User: The target is the SnoaL-like domain-containing protein from Streptomyces, and the starting binder is a nanobody.
Target sequence: MTVPTSREVLEGFLSALQAHGARQAFERYAVEDYVQHNPNAGKGREGAIAYLEEEAAKGGRATVKRIIGDGEMVALHLHMEFADGSPDLAIVDIWRVENGKLVEHWGVAQEISKASVSAMF
Starting nanobody sequence: QVQLVESGGGLVQAGGSLRLSCAASGFSSNILMQRWYRQAPGKEREWVAAIYGGNGNRYYADSVKGRFTISRDNAKNTVYLQMNSLKPEDTAVYYCNVMRGSGFFLFLQYWGQGTQVTVSA

Structure prediction before any mutation:
Amino acid sequence: MTVPTSREVLEGFLSALQAHGARQAFERYAVEDYVQHNPNAGKGREGAIAYLEEEAAKGGRATVKRIIGDGEMVALHLHMEFADGSPDLAIVDIWRVENGKLVEHWGVAQEISKASVSAMF
Amino acid sequence: QVQLVESGGGLVQAGGSLRLSCAASGFSSNILMQRWYRQAPGKEREWVAAIYGGNGNRYYADSVKGRFTISRDNAKNTVYLQMNSLKPEDTAVYYCNVMRGSGFFLFLQYWGQGTQVTVSA
């Protein structure tokens, strides 16, 4: 049996999020002591589940633009649209994967400007 | 410790003006947006205005465009909503919101307690 690539782990996680929700996706694809690099985040996998369940209840749309995997690292580039009409964000979420599990997460977000000389996506 | 304190609500006649303030404390970097929402009795809370944390670009719901202006005083850590040409339909509790975080899988939102705005005919 082969160990899944970091890209395959992320793709499985995203599919499980879509089909089954945050709790099942995180319990299947993330370690219990999952690390997020934000001082106000809840701790571990349970903190990430609680956060994402709250965000899912608000609606909106996150559209995948690119997935880039390299060794244990995988990045997700996406366009976030909020259901309430507030302005969009361009986002990159980055994970480290170990033994087929998401173990560590970083991210950046960028405002979307209509004055940009190049398309934002 | 993040805190948001709103002020400036009150009773005003149609055509009048009010300026709401939202004093923020306990925030570091990673502020993505600062926003105003409102909720009329028996209605769902709706987005009113937003200002991006980085570039300061400002956005408005169609119902308030041209009448309301969001602004920020970084020295005072305060966001304002200048409301002009007020209509009875603007009657609502107005809420200050700060969104911070570093990616779709970690947005944190903070809400003030709200300030009542009542516009009489």
Structures and outcomes alike are computed, not measured: a predicted interface score decides which design counts as the better binder. The first step is Phe107Ala, in CDR3. What does it change?

Reply: The binder's Phe107 packs on the target's Tyr51, Phe82, Leu89 and Ile91, and its backbone hydrogen-bonds to Tyr51. The replacement is inferior by the score, so the starting design remains the running best. No trustworthy binding pose emerges for Ala107, so its contacts are unknown. Losing a large aromatic side chain from a mostly greasy site is a likely reason.

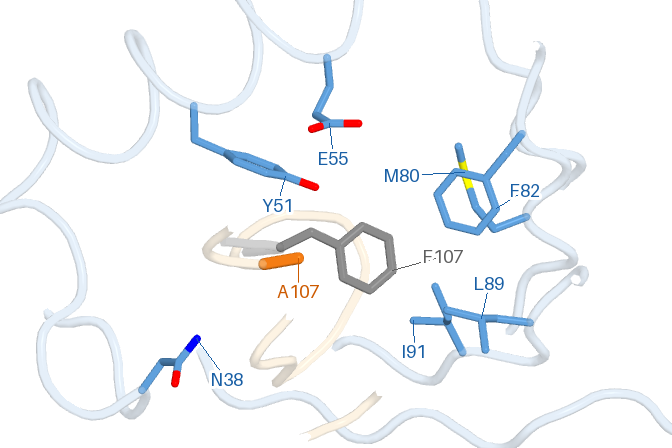
Phe107Ala, with the old side chain in gray, the new one in orange and target residues including Tyr51, Phe82, Leu89 and Ile91 in blue. Each close-up shows one of several predicted models, with close polar atoms joined by dashes; the text counts only contacts that most of the models share.

User: The next step makes three replacements together: Ala50Gly and Gly53Ala in CDR2, and Arg100Lys in CDR3. What do the old residues do?

Reply: Ala50 packs on the target's Pro87. Gly53 only grazes Glu111, and Arg100 only grazes Asn40. The trio is expected to be a weaker binder than the running best, which is kept. The model commits to no pose for it, and such small changes at lightly used positions don't explain the result. Nor can the three be told apart.

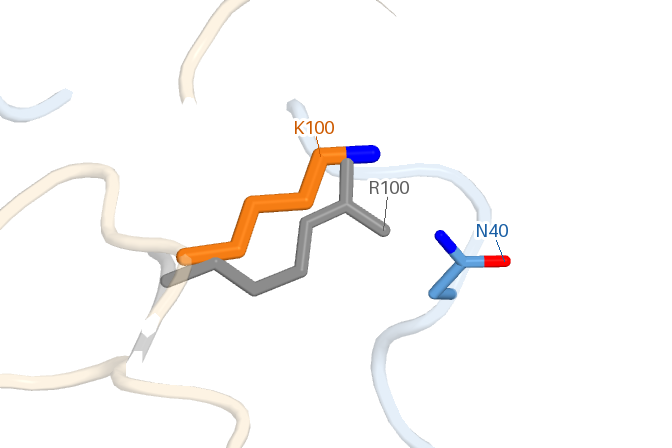
Arg100Lys beside the target's Asn40.

User: What about Arg35Lys in CDR1 with Met99Phe and Phe104Arg in CDR3?

Reply: Arg35 hydrogen-bonds to the target's Ser86, and Met99 packs on Phe82. Phe104 is buried against Leu52, Ala62, Leu78, Met80 and Ile91, while its backbone bonds to Tyr51 and Asp93. By the score, the triple replacement is far inferior, and the starting design stays in place. Its pose is too uncertain to read contacts from. Putting a charged arginine where Phe104 meets greasy residues may well be costly, but the step doesn't isolate that change.

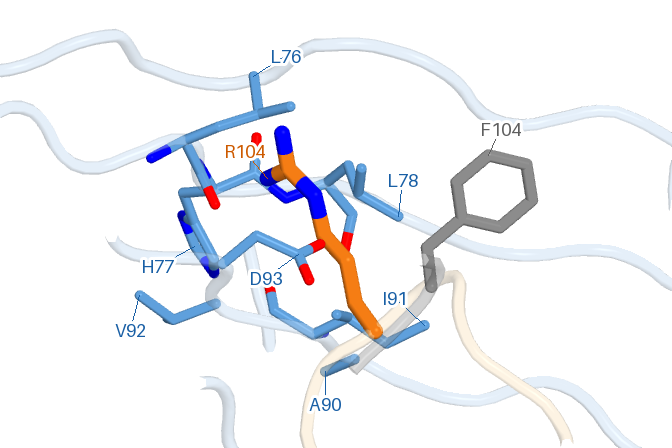
Phe104Arg, laid onto the earlier design's pose, near the target's Leu78, Ile91 and Asp93.

User: Now Gly54His in CDR2, with Arg100His and Phe105Trp in CDR3?

Reply: Gly54 makes a backbone hydrogen bond to the target's Glu111, and Arg100 touches Asn40 lightly. Phe105 packs on Phe13, Leu17, Leu52, Asp93 and Trp95, with a backbone bond to Asp93. This set is expected to be a much weaker binder, so nothing is carried forward. Again there is no dependable pose. Tryptophan is larger than phenylalanine and may be too big for that site, though either histidine could also be to blame.

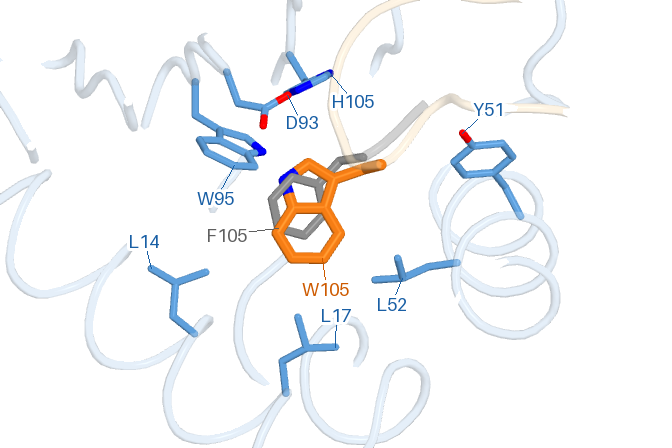
Phe105Trp near the target's Leu17, Leu52, Asp93 and Trp95.

User: And Leu32Tyr in CDR1, Tyr52Asn in CDR2 and Phe107Tyr in CDR3?

Reply: Leu32 packs on the target's Leu89 and Ala109. Tyr52 packs on Pro87 and Glu111, and its side chain bonds to the backbone of Asp88 and Ile112. Phe107 has the contacts described in the first step. The combination is far inferior by the score, leaving the running best unchanged. With no reliable pose, the new contacts can't be listed. Asn52 gives up an aromatic ring and Tyr107 adds a polar group near greasy residues; either might hurt, and the step can't say which does.

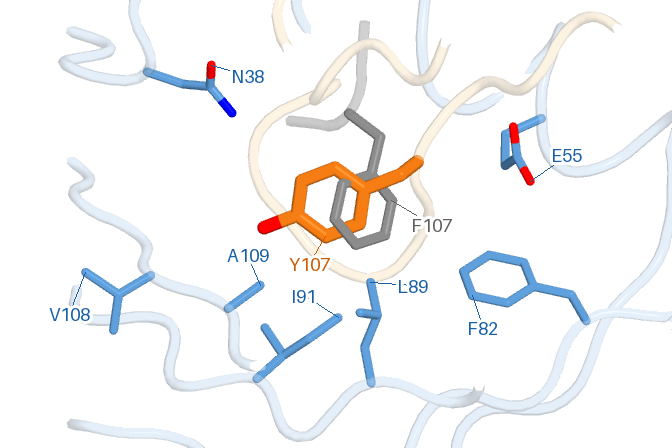
Phe107Tyr near the target's Phe82, Leu89 and Ile91.

User: Take Arg35His alone. What is at stake?

Reply: The hydrogen bond from Arg35 to the target's Ser86. With histidine there, the design is expected to be a much weaker binder, and the starting design is kept. The pose is not predicted with confidence, so the fate of that bond is unknown. A plausible reason is that the shorter histidine can't replace what arginine does.

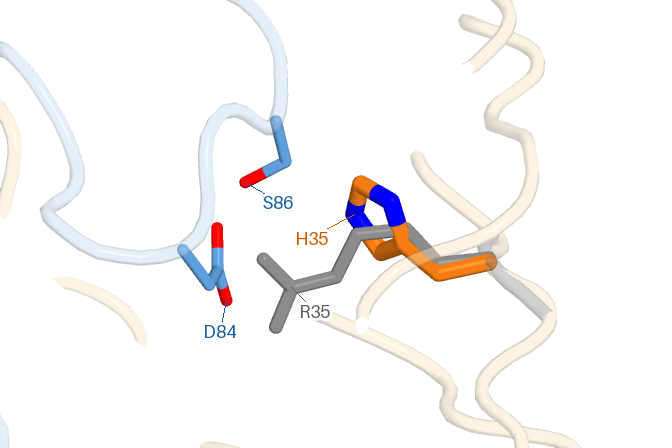
Arg35His, laid onto the earlier design's pose, near the target's Asp84 and Ser86.

User: Gly103Thr, in CDR3?

Reply: Gly103 lies close to the target's Tyr51, Ile91, Asp93, Gly107 and Val108 but makes only light contact. The threonine version is inferior by the score and is not carried forward. Its pose is unclear too. Since glycine has no side chain, the likely problem is added bulk in a close-fitting spot.

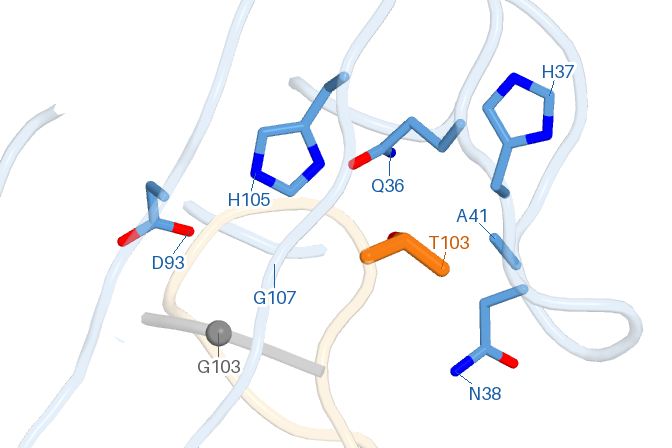
Gly103Thr, laid onto the earlier design's pose, near the target's Asp93, His105 and Gly107.

User: Next come Tyr52Phe in CDR2 and, in CDR3, Leu106Ser and Leu108Asn. What do those leucines touch?

Reply: Leu106 packs on the target's Gln36, Asn38 and Ala41, and Leu108 on Asn38 and Asn40. Tyr52 still has the packing and backbone-directed bonds already described. This trio is superior by the score and becomes the running best. Phe52 loses those bonds but packs on Pro87, Leu89 and Glu111. Ser106 packs on Gln36 and Asn38, and Asn108 on Asn40. Elsewhere, the binder's Asn57 and Tyr59 now hydrogen-bond to Glu111, while Met33 loses its packing on Pro87 and Leu89. Polar side chains plausibly suit this polar loop better than leucines, but the gain belongs to the three together.

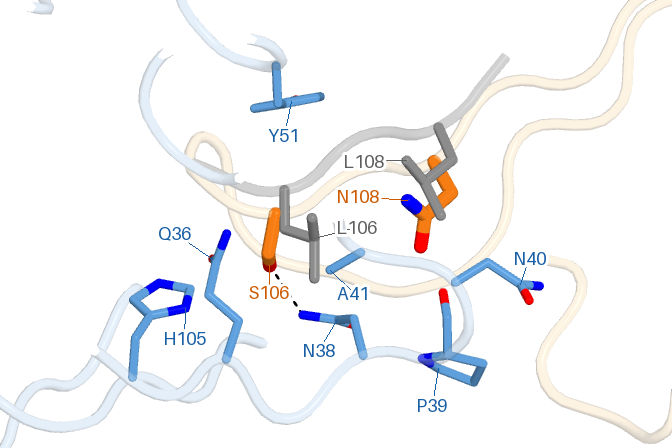
Leu106Ser and Leu108Asn near the target's Gln36, Asn38 and Asn40.

User: From that new design, Asn55Tyr in CDR2?

Reply: Asn55 hydrogen-bonds to the target's Glu111. Tyrosine is expected to make a weaker binder, so Asn55 stays. Tyr55 keeps no lasting contact with the target; its bulk probably prevents it from replacing the lost bond.

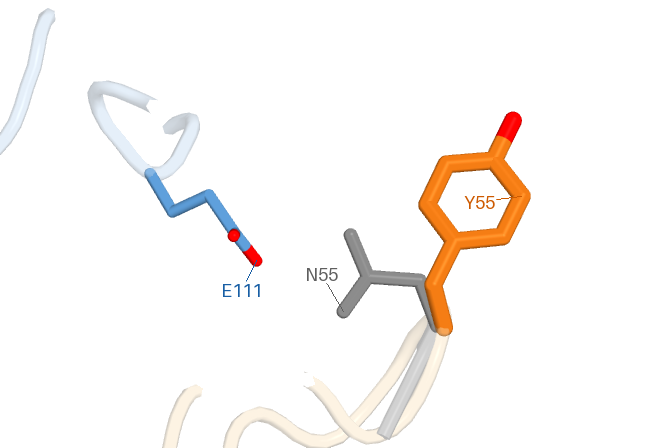
Asn55Tyr beside the target's Glu111.

User: And Asn55Ser at the same position?

Reply: The same bond to the target's Glu111 is in play. This time the replacement is superior by the score, and Ser55 joins the running best. Serine also bonds to Glu111, so a small polar side chain is evidently compatible with this spot. Why it should beat asparagine, the contacts don't show.

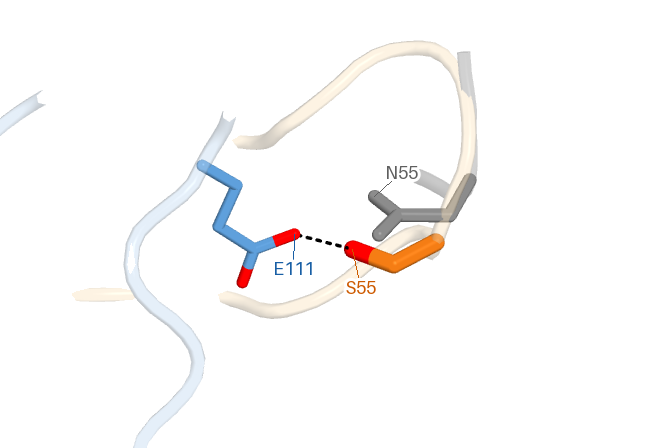
Asn55Ser beside the target's Glu111.

User: What happens with Phe52Tyr, Phe104Tyr and Ser106Thr together?

Reply: Phe52 packs on the target's Pro87, Leu89 and Glu111, and Phe104 still fills its greasy site. Ser106 now bonds to Gln36 through its side chain and to Asn38 through its backbone, and packs on Asn38. The set is expected to be a much weaker binder and is dropped. Tyr52 keeps its packing and regains a bond to the backbone of Asp88. Tyr104 keeps its packing but loses the backbone bond to Tyr51. Thr106 packs on Gln36, Asn38 and His105 but loses the side-chain bond to Gln36. The binder's Phe105 also loses its backbone bond to Asp93. Tyrosine's polar group may be unwelcome at 104, though the three changes aren't separated.

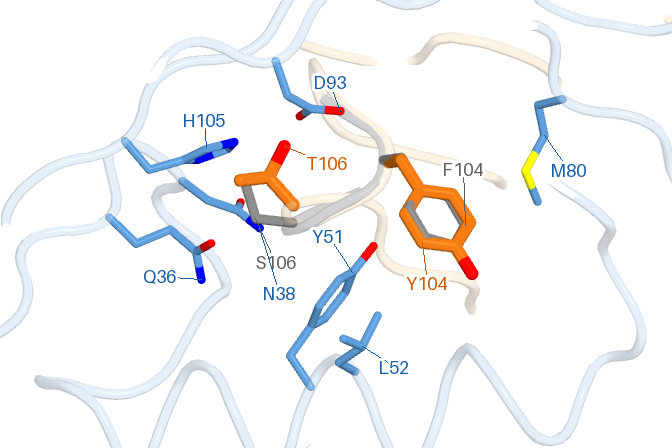
Phe104Tyr and Ser106Thr near the target's Gln36, Asn38, Leu52 and Met80.

User: Tyr110Asn, near the end of CDR3?

Reply: Tyr110 packs on the target's Asn40 in the running best. The asparagine version is superior by the score, and it is carried forward. Asn110 hydrogen-bonds to Asn40, a polar pairing that may account for the gain.

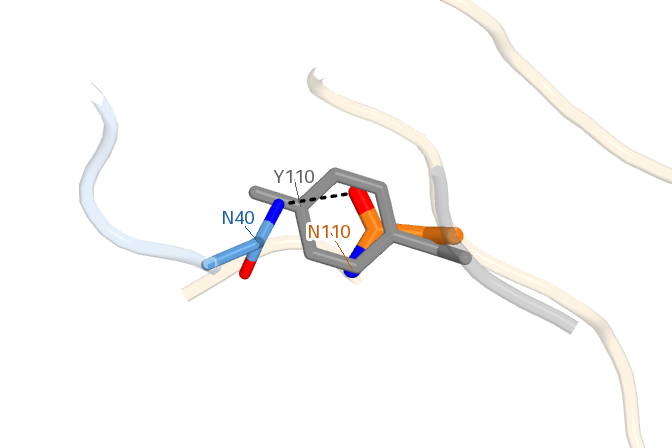
Tyr110Asn beside the target's Asn40.

User: Met99Leu, also in CDR3?

Reply: Met99 now only brushes the target's Phe82 and Leu89. Leucine is expected to give a weaker binder, so methionine stays. Leu99 brushes the same two residues. Elsewhere contacts shift both ways: the binder's Phe107 gains packing on Leu89 but loses a backbone bond to Asn38, for example. None of this clearly explains the result.

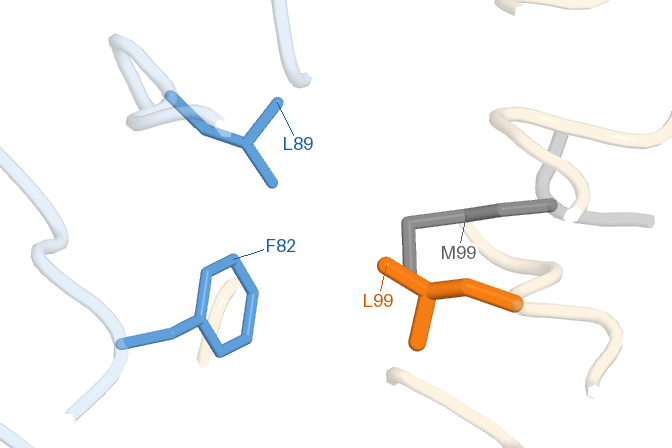
Met99Leu near the target's Phe82 and Leu89.

User: Arg58Lys in CDR2 together with Gly101Ser in CDR3?

Reply: Arg58 has no lasting contact with the target, and Gly101 lightly touches Gly107, Val108 and Ala109. The pair is superior by the score and becomes the running best. Lys58 still makes no lasting contact. Ser101 hydrogen-bonds to the backbone of Ala109, and the binder's Phe107 now also packs on Glu55. The serine's new bond is a reasonable explanation, but the pair was not split.

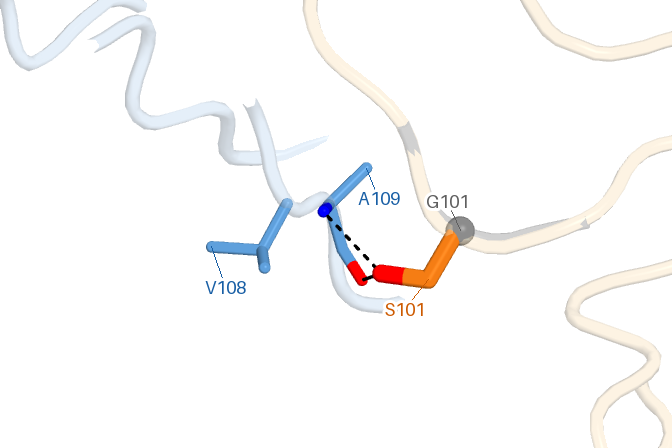
Gly101Ser near the target's Val108 and Ala109.

User: Arg35Lys, Ser102Gly and Ser106Thr?

Reply: Arg35 bonds to the target's Ser86. Ser102 lightly touches Ile91, Gly107, Val108 and Ala109. Ser106 bonds to Gln36 and Asn38 through its side chain, and to Asn38 through its backbone. Together the replacements are inferior by the score, and the running best holds. Lys35 merely grazes Ser86, and Gly102 touches what Ser102 did. Thr106 keeps the bond to Gln36 but loses the side-chain bond to Asn38. The weakened polar contacts at 35 and 106 may both contribute.

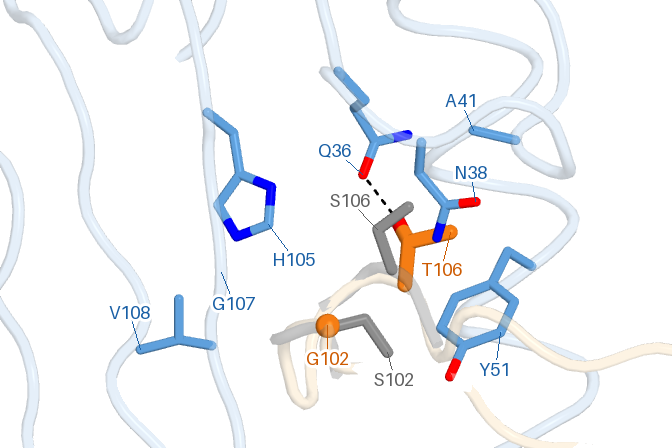
Ser106Thr and Ser102Gly near the target's Gln36, Asn38, Gly107 and Val108.

User: Arg35Tyr, Met99Ile and Asn108Asp?

Reply: Arg35 and Met99 have the contacts already given, and Asn108 packs on the target's Asn38 and hydrogen-bonds to Asn40. This trio is expected to be a much weaker binder and is set aside. Its pose can't be relied on, so no new contacts can be named. Loss of arginine's bond to Ser86 is one possible cause among three changes.

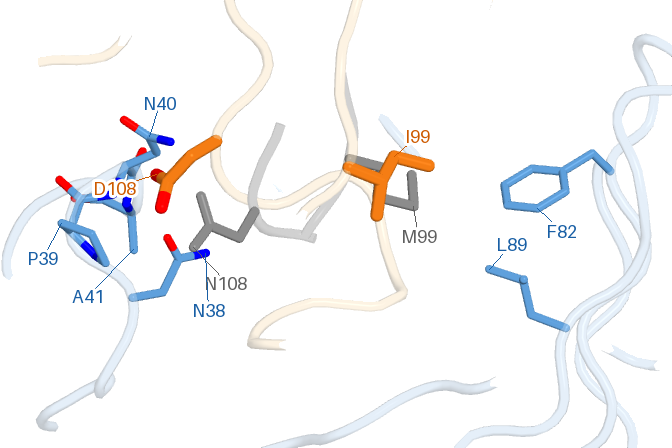
Asn108Asp and Met99Ile, laid onto the earlier design's pose, near the target's Asn38, Asn40, Phe82 and Leu89.

User: Gly103Leu with Phe105Tyr?

Reply: Gly103 sits close to several target residues, among them Tyr51, Ile91, Asp93 and Gly107. Phe105 packs on Phe13, Leu17, Leu52, Asp93, Trp95 and His105, and its backbone bonds to Asp93. The pair is far inferior by the score, so both old residues stay. Leu103 only grazes Gly107. Tyr105 packs on Asn38, Tyr51 and Leu52, having lost the rest of its site and the bond to Asp93. The binder's Ser101 also loses its bond to Ala109. Leucine's bulk may push the loop out of place, but tyrosine could share the blame.

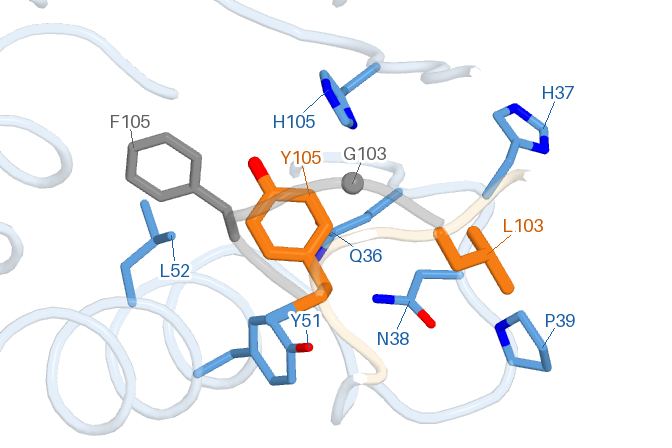
Phe105Tyr and Gly103Leu, with the old binder laid onto the new pose, near the target's Asn38, Tyr51 and Leu52.

User: And Gly103Asn alone?

Reply: The same close-fitting glycine is replaced, this time by a polar residue. The result is expected to be a much weaker binder, and Gly103 is retained. Asn103 packs on the target's His105 and Gly107, but the binder's Ser101 loses its bond to Ala109, and Phe104 loses its backbone bond to Tyr51 and its packing on Leu52. The added side chain probably disturbs its neighbors.

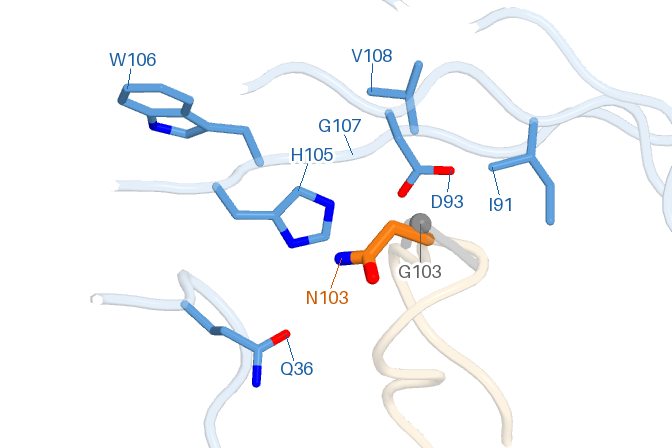
Gly103Asn near the target's Asp93, His105 and Gly107.

User: Which design is best overall?

Reply: The one reached with Arg58Lys and Gly101Ser. It also carries Tyr52Phe, Asn55Ser, Leu106Ser, Leu108Asn and Tyr110Asn, and by the score it is far superior to the start.
Final nanobody sequence: QVQLVESGGGLVQAGGSLRLSCAASGFSSNILMQRWYRQAPGKEREWVAAIFGGSGNKYYADSVKGRFTISRDNAKNTVYLQMNSLKPEDTAVYYCNVMRSSGFFSFNQNWGQGTQVTVSA

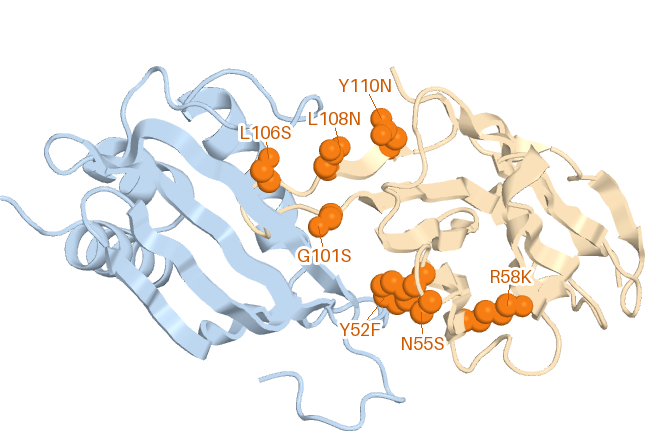
The whole final complex, with the target in pale blue, the binder in pale orange and the side chains that differ from the start as orange spheres.

User: So what does this target want from a binder?

Reply: The predictions favor phenylalanine at binder positions 104, 105 and 107, facing the target's greasy residues, including Leu52, Met80 and Ile91. Alanine at 107 loses on its own; the tyrosine, tryptophan and arginine variants at these positions lose only in combinations, so their separate costs are uncertain.

Around the target's Gln36, Asn38 and Asn40, they favor small polar side chains: Ser106, Asn108 and Asn110. Only the change at 110 is isolated. Thr106 appears in two losing sets, so it is a doubtful substitute.

Toward Glu111, a short polar residue at 55 suits, with serine ahead of asparagine and tyrosine behind both. Phe52, packed on Pro87, Leu89 and Glu111, arrives in a winning set, while asparagine and a return to tyrosine there appear in losing ones. Ser101, bonded to the backbone of Ala109, also looks useful, though it is untested apart from Lys58.

Arg35 is best kept for its bond to Ser86: histidine alone does much worse, and lysine and tyrosine appear only in losing sets. Met99 is best kept too, even though its contacts don't say why.

Above all, avoid any side chain at 103. Threonine and asparagine each lose alone, and leucine loses in a pair, so glycine is the predicted choice.